# Reading the interface of a minibinder against YrbL

The starting design is a helical minibinder of 87 residues, modelled against the PhoP regulatory network protein YrbL from Microbulbifer.

Target sequence: MIDLSDSTPFASGGNRLCFRHPQDPALCVKVMRPGRCAELVARAPWYKRWRGESYFDDNLREQQGYAQRALRQGDDALWRHLPRWYGIRETSLGPGAVTDMILDARGEPAPTLRQYLNSQGLDDRIHPAMERFCDWLRRHRVLTKNLIPHNLVVREEKGQLELYLIDGLGSAAFLPLPAHFDYFADSYIERRIARMWLRTEWELSDKSLPWRKFEARGLKR

Starting binder sequence: DDDEGDKNEEFNSYVNGIQKKLLAKGVKIPRELLAKFIIFLFENLDDDDDEEEILEKIIEFVKENGLDGDDPDVMLTFDETVKFLQR

Folding the sequences together gives this model.
Amino acid sequence: MIDLSDSTPFASGGNRLCFRHPQDPALCVKVMRPGRCAELVARAPWYKRWRGESYFDDNLREQQGYAQRALRQGDDALWRHLPRWYGIRETSLGPGAVTDMILDARGEPAPTLRQYLNSQGLDDRIHPAMERFCDWLRRHRVLTKNLIPHNLVVREEKGQLELYLIDGLGSAAFLPLPAHFDYFADSYIERRIARMWLRTEWELSDKSLPWRKFEARGLKR
Amino acid sequence: DDDEGDKNEEFNSYVNGIQKKLLAKGVKIPRELLAKFIIFLFENLDDDDDEEEILEKIIEFVKENGLDGDDPDVMLTFDETVKFLQR
């Protein structure tokens, strides 16, 4: 059992707390916020509620994301932009998803793409790194949810910046077509990439429009 | 451009399977219309769209294909199809 009782999360999302593994600083441990699954079930429409708490557990959804057909081959190239997955383990705060911790050269958690863009803008280093990440998605047909800047982290590797997707792995398609058909996977991936660039533009804007309105003006659905 | 190539056979087989399962549940929908509906849903919805957005898209599809969006039997057919496809 991983003991997190004396640990402070280095990051938190809407549903999960993120810890550095207390015994192995190379690993990241993510746990659902206490009571969050039950809260999500209680608020869900009836047709999603019957799926139970496991449907709303981000750790289980991430596990499914790592099980997608694109990642089954074990090719080292698949992990160039994705932390490795070590399973769900028992912790003092409940079940925890364990992955690589993406660390910078100083051994600290790598900054998010959002943090980078806020401090550096879309500069000559990060733009090509984002292009390489998108090329990786296309080449391997890796299905992702929304590619938003706080779900990506930036690490310098051999003089270049590289992106890692630390959250949002797996399909968000209304139907499971991308998971089963290459044509639909390719179409889905291009839509997600287009949204990523539009979201990046929005993050760099004065945000006078809410994201939903900015998206509606910039993309066909 | 709904392209015909090699992918059509695999997708057509998928649609036929869905149609048979729907028929077994008492939902009758022509194969061609079902295929168009599945593609339409794929192109126009994500899994985070709410029930109101889904209903609006069903109504849009029904009207674009010359059906009566105010007919409860028509709407039930497509609503049941969506529920089946989402499982």

Binder helices 1 and 2 lie against a hydrophobic patch that includes target L177, F181 and F184, while binder L41, L45, I54 and V82 gather around target F174. The acidic loop after helix 2 reaches toward several target arginines.

Each mutant is made from the best design so far, the incumbent, and compared with it. All structures and all effects on binding described here come from computation, not from measurement.

## E10Y+Y14Q+L41A+D46E

In binder helix 1, E10 touches target F181, and Y14 touches both L177 and F181. Binder L41 rests on target F174 and L175, and binder D46 pairs with target R192 and R195.

Predicted binding is far weaker, and no reliable pose emerges. Losing hydrophobic surface at positions 14 and 41 is a plausible cause, but the swaps cannot be separated. The starting design stays.

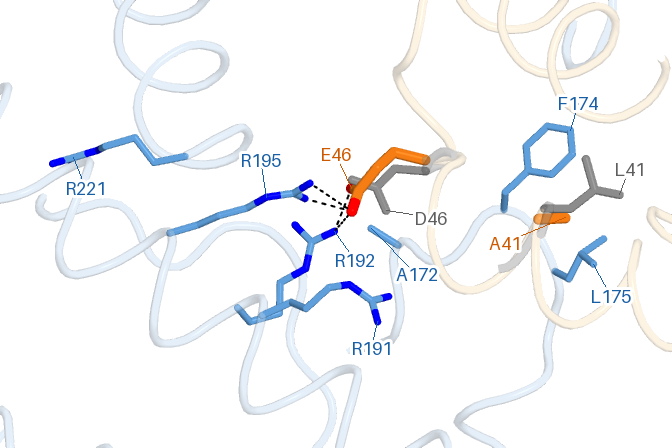
Binder D46E and L41A are shown near target F174, L175, R192 and R195, with old side chains gray, new ones orange and target residues blue. Throughout, dashed lines are the polar contacts of just the one model drawn; the text goes by what most predictions agree on, which may be fewer bonds.

## E51D

Binder E51, in helix 3, leans on target Y47. Shortening it to aspartate leaves predicted binding about the same, and the swap is not kept.

D51 instead meets target P45 and W46 and hydrogen-bonds to the W46 backbone, apparently an even trade.

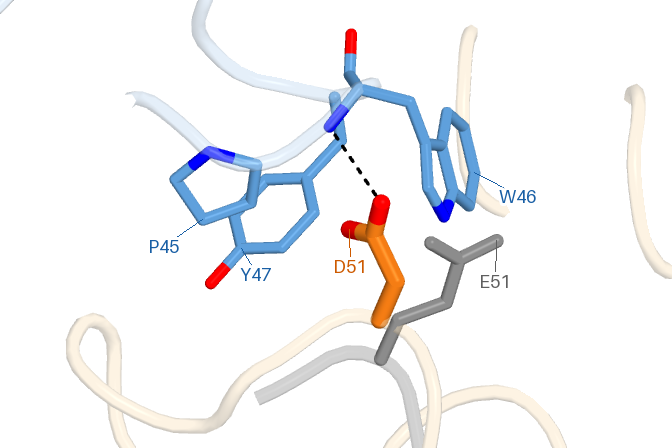
Binder E51D is shown with target P45, W46 and Y47.

## L41Q+N44D+D46H+R87P

Binder L41 covers target F174 and L175, N44 grazes target R221, and D46 pairs with target R192 and R195. The binder's terminal R87 has no lasting partner.

By the model, this mutant is much less likely to bind, and it is dropped. Its placement is too uncertain to read contacts from. A polar glutamine on the hydrophobic patch may contribute, as may any of the other swaps.

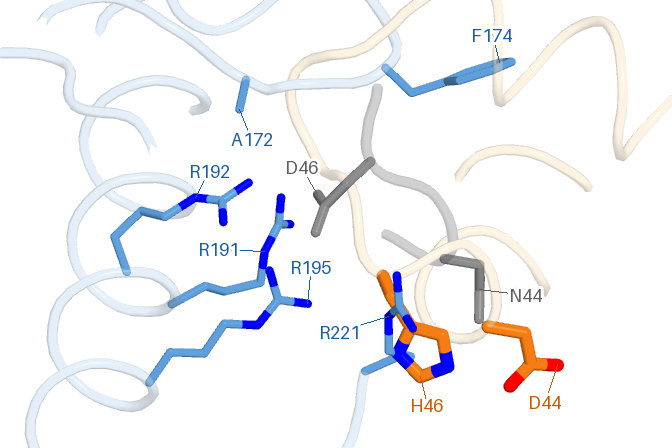
Binder D46H and N44D are laid onto the earlier design's pose, near target R191, R192, R195 and R221.

## I38M

Binder I38, in helix 2, sits against target L177. With methionine here, the design is predicted to bind better and becomes the incumbent.

M38 contacts target L175, while binder F11 picks up target L177. Farther away, the backbone of binder D49 hydrogen-bonds to target Y47 and binder E51 to target W46, although D49 loses its salt bridge to target R221. Flexible, unbranched methionine may fit this hydrophobic surface more easily than isoleucine.

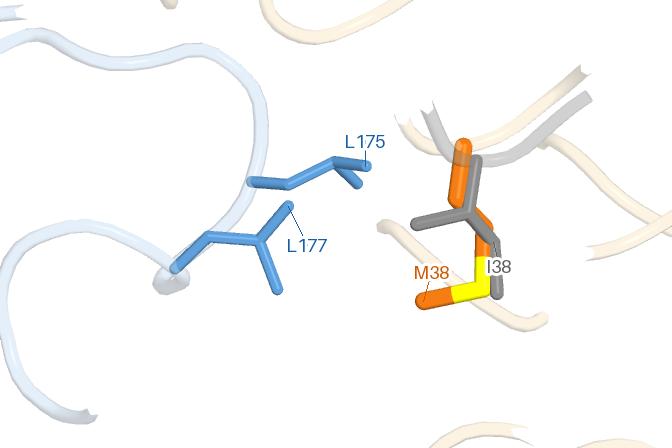
Binder I38M is shown beside target L175 and L177.

## K83P

Binder K83, near the end of helix 4, touches target W46. The predicted effect of proline is positive, so it joins M38 in the incumbent.

P83 lies against both target W46 and W50. Binder Y14 gains target H180, and binder D46 and D47 gain salt bridges to target R191 and K48, respectively. Packing is lost between binder F11 and target L177, and between binder F42 and target R191. Proline often disrupts helices, but so near the terminus that cost may be small, and its ring suits a tryptophan face.

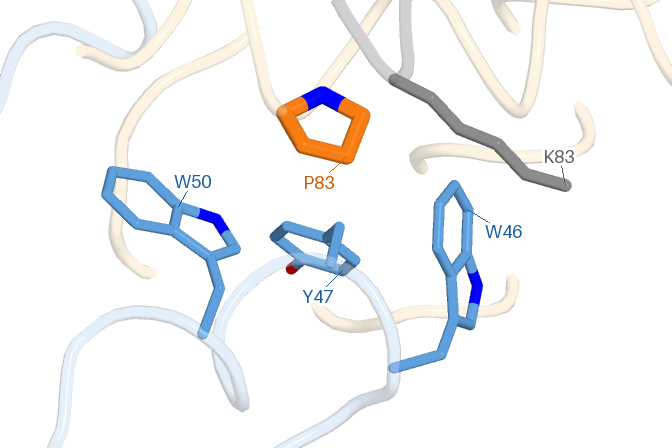
Binder K83P is shown with target W46, Y47 and W50.

## D49M

Binder D49, in the acidic loop, now makes only light contact with target Y47. Methionine is expected to hurt, and the incumbent stands.

M49 likewise only brushes that tyrosine. Binder I39 loses target F184 and binder D46 loses target R191, though some packing is gained elsewhere. The local contacts explain little; perhaps negative charge suits a loop facing so many basic residues.

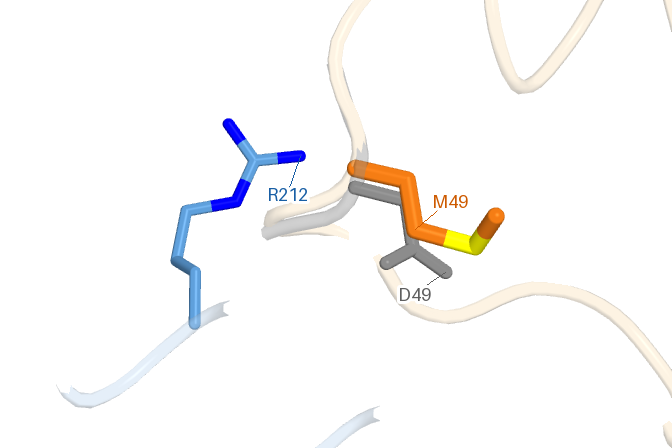
Binder D49M is shown with target R212.

## L45V+D46E+I54V+R87Q

Binder L45 and I54 both touch target F174, with I54 also on target Y47. Binder D46 pairs with target R191 and R192, and binder R87 rests on target W50.

Predicted binding hardly moves, and the mutant is set aside. Both valines preserve the old contacts, E46 retains only target R192, and Q87 skims target R51 and P176. Somewhat smaller hydrophobic side chains seem adequate around target F174.

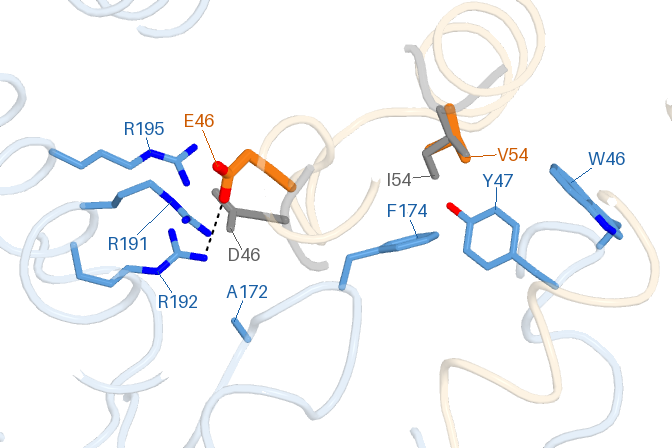
Binder D46E and I54V are shown with target Y47, F174, R191 and R192.

## L45G

Binder L45 reaches from the loop to target F174. With glycine in its place, predicted binding is far weaker, so leucine stays.

G45 scarcely meets the ring, and the binder also loses I39's contact with target F184 and D46's with target R191. Since valine is tolerated in combination, the likely problem is the missing hydrophobic side chain, possibly compounded by a floppier loop.

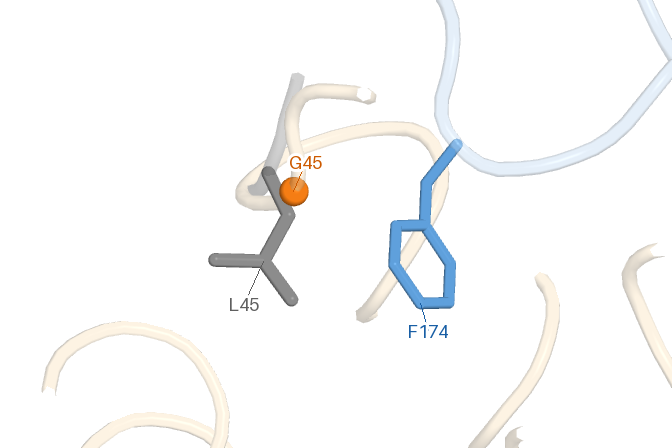
Binder L45G is shown beside target F174.

## L45V+D49E+E64Q+T81A

Binder L45 contacts target F174 and binder D49 brushes target Y47. Binder E64 and T81, in helices 3 and 4, make no consistent contact.

The predicted effect is neutral, leaving the incumbent in place. V45 holds on to target F174, the E49 backbone hydrogen-bonds to target Y47, and Q64 and A81 remain unengaged. Binder D46 loses its salt bridges to target R191 and R192 at no net cost, which suggests that they are not essential.

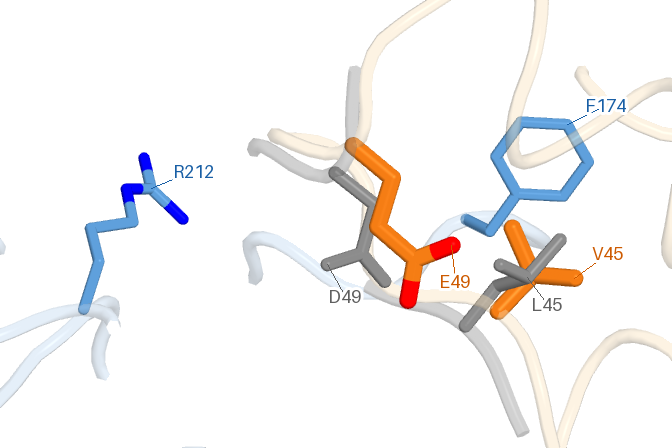
Binder L45V and D49E are shown with target F174 and R212.

## Y14M+L41R+D46T+P83I

Binder Y14 lies on target L177, H180 and F181, and L41 on target F174 and L175. Binder D46 pairs with target R191 and R192, while P83 meets target W46 and W50.

This mutant is predicted to bind far worse and is discarded, with no dependable pose to inspect. Arginine at 41 would put charge on a hydrophobic patch, but its share of the loss is unknown.

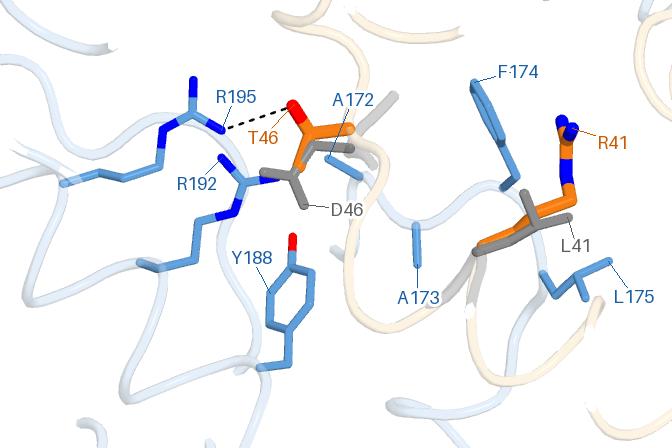
Binder D46T and L41R are shown with target F174, L175, R192 and R195.

## Q86D

Binder Q86, in helix 4, touches target Y47 and F174. Its side chain hydrogen-bonds to the F174 backbone, and its own backbone to target R51.

Aspartate is expected to hurt greatly and is not adopted. D86 keeps the backbone bond and adds a salt bridge to target R51, but loses target Y47 and F174. Glutamine's reach and hydrogen-donating amide probably matter more than the new charge pair.

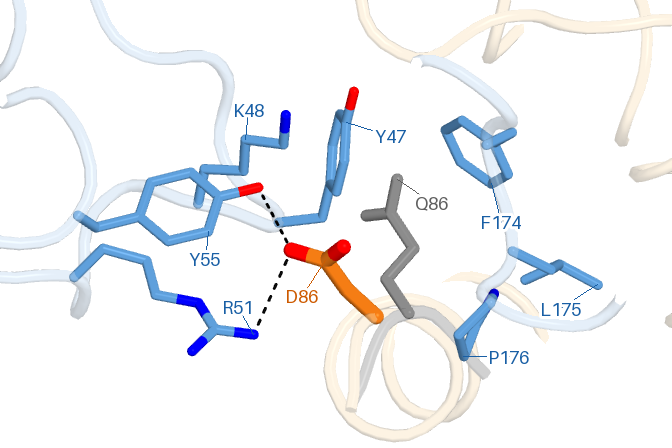
Binder Q86D is shown with target Y47, R51 and F174.

## L55R

Binder L55, in helix 3, has no regular contact with the target. Arginine makes the design about as likely to bind, by the model, so the incumbent is unchanged.

R55 reaches target W46, while binder D47 loses its salt bridge to target R61. These changes may offset each other, or both may matter little.

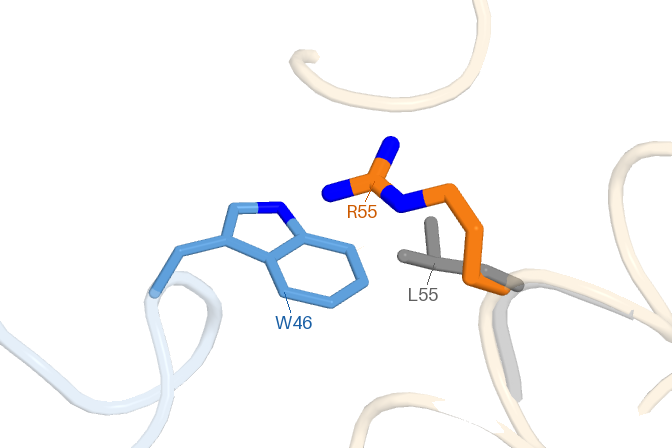
Binder L55R is shown near target W46.

## E51D+L55R+D79E+R87Q

Binder E51 and D79 both touch target W46, with E51 also hydrogen-bonding to it. Binder L55 has no stable partner, and binder R87 lies on target W50.

Predicted binding is stronger, and all four swaps enter the incumbent. D51 keeps its hold on target W46 and adds target P45. E79 and Q87 retain their predecessors' partners, while R55 makes no persistent contact. Binder D47 loses its salt bridge to target K48, and binder Q86 loses target Y47.

A closer fit around target P45 and W46 is possible, but E51D and L55R are each neutral when tried alone, and the contacts do not single out a cause.

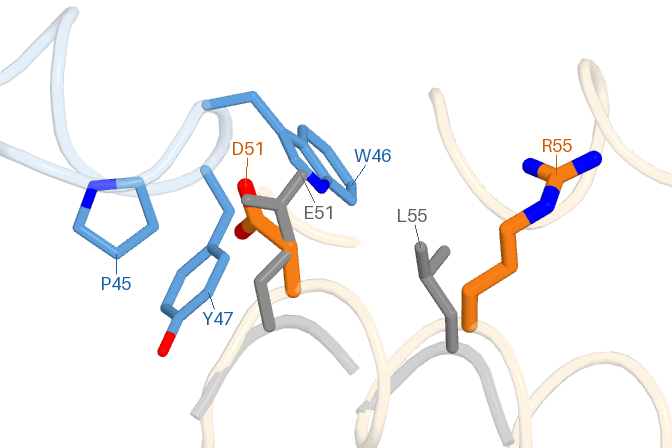
Binder E51D and L55R are shown with target P45, W46 and Y47.

## F42M

Binder F42, in helix 2, nestles among target L177, P178, F184, S187 and Y188, with its backbone hydrogen-bonded to target R191.

The predicted effect of methionine is negative, so phenylalanine remains. M42 keeps target L177 and P178 but shifts toward A173 and L175, giving up the other partners. The broad aromatic ring probably fills this site better than a slender chain.

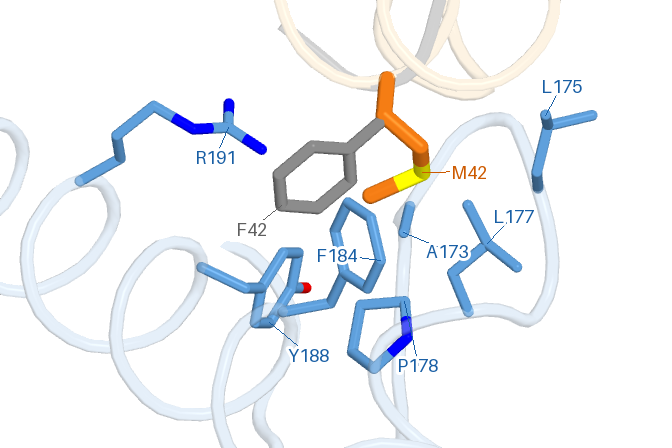
Binder F42M is shown among target A173, L175, L177, P178, F184 and Y188.

## E79K

Binder E79, in helix 4, rests against target W46. Reversing its charge leaves predicted binding essentially level, and glutamate is retained.

K79 touches the same tryptophan, although binder Q87 loses target W50. The contact at 79 seems to depend little on charge.

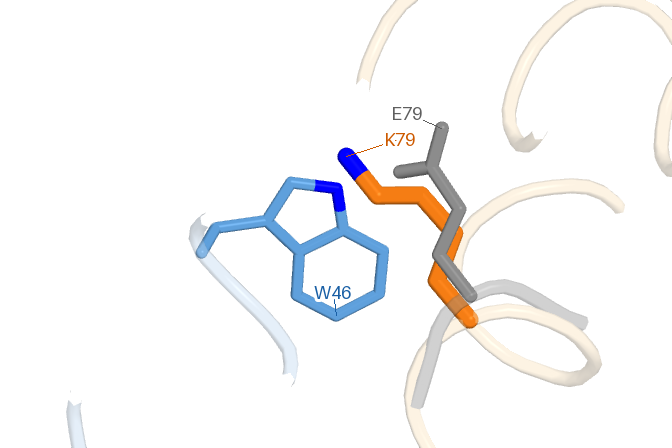
Binder E79K is shown beside target W46.

## D46E

Binder D46 now forms salt bridges with target R191, R192 and R195. Lengthening it is expected neither to help nor to hurt, and aspartate stays.

E46 keeps target R191 and R192; binder Q86 regains target Y47 and binder Q87 loses target W50. Flexible arginines can apparently accommodate either acid, which points to the other swaps as the likelier trouble in the first mutant.

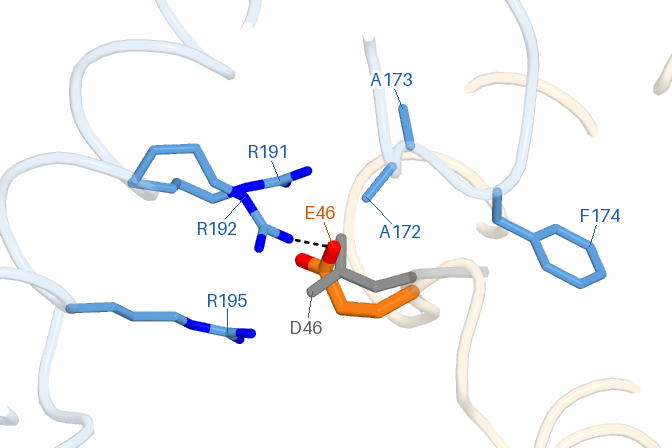
Binder D46E is shown with target R191, R192 and R195.

## F11E+M38F+P83G+L85M

Binder F11 contacts target L177, F181 and F184. Binder M38 and L85 both touch target L175, and binder P83 sits on target W50.

Predicted binding falls sharply, the model settles on no trustworthy pose, and the incumbent holds. A charge at hydrophobic position 11 is one suspect, but crowding at 38 or the loss of proline's ring could also contribute.

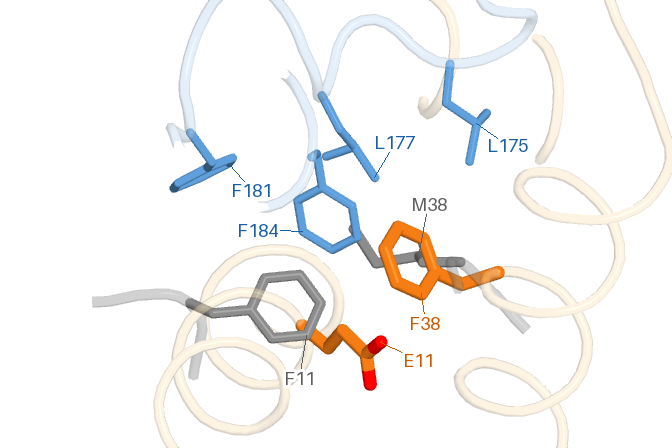
Binder M38F and F11E are shown with target L175, L177, F181 and F184.

## The final design and what the target favors

The best design overall carries I38M+E51D+L55R+D79E+K83P+R87Q. It is predicted to bind far better than the start, with a confidently modelled interface.

Final binder sequence: DDDEGDKNEEFNSYVNGIQKKLLAKGVKIPRELLAKFMIFLFENLDDDDDDEEIREKIIEFVKENGLDGDDPDVMLTFEETVPFLQQ

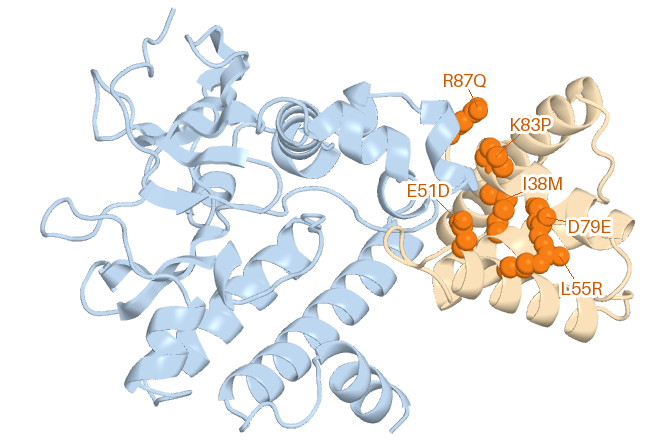
The whole final complex is shown with the target pale blue, the binder pale orange and side chains that differ from the start as orange spheres.

The predictions favor hydrophobic cover over the target stretch from F174 to Y188. On the binder, single swaps support an aromatic ring at 42, methionine at 38 and a hydrophobic side chain at 45, where valine also appears acceptable. Binder F11, Y14 and L41 look worth preserving, though they change only in combined mutants.

Beside this patch, the predictions favor glutamine at binder position 86, bonded to the target F174 backbone, and proline at 83 against target W50. Binder D51, R55, E79 and Q87 are favored as a group, with contacts around target P45, W46 and W50. An acidic binder loop appears to suit the target's basic residues, with either acid tolerated at 46 and probably at 49.

The predictions argue against stripping the side chain from binder position 45, replacing the ring at 42 or the acid at 49 with methionine, and trading the amide at 86 for a salt bridge. With less certainty, they also disfavor small, polar or charged replacements on the binder's hydrophobic face.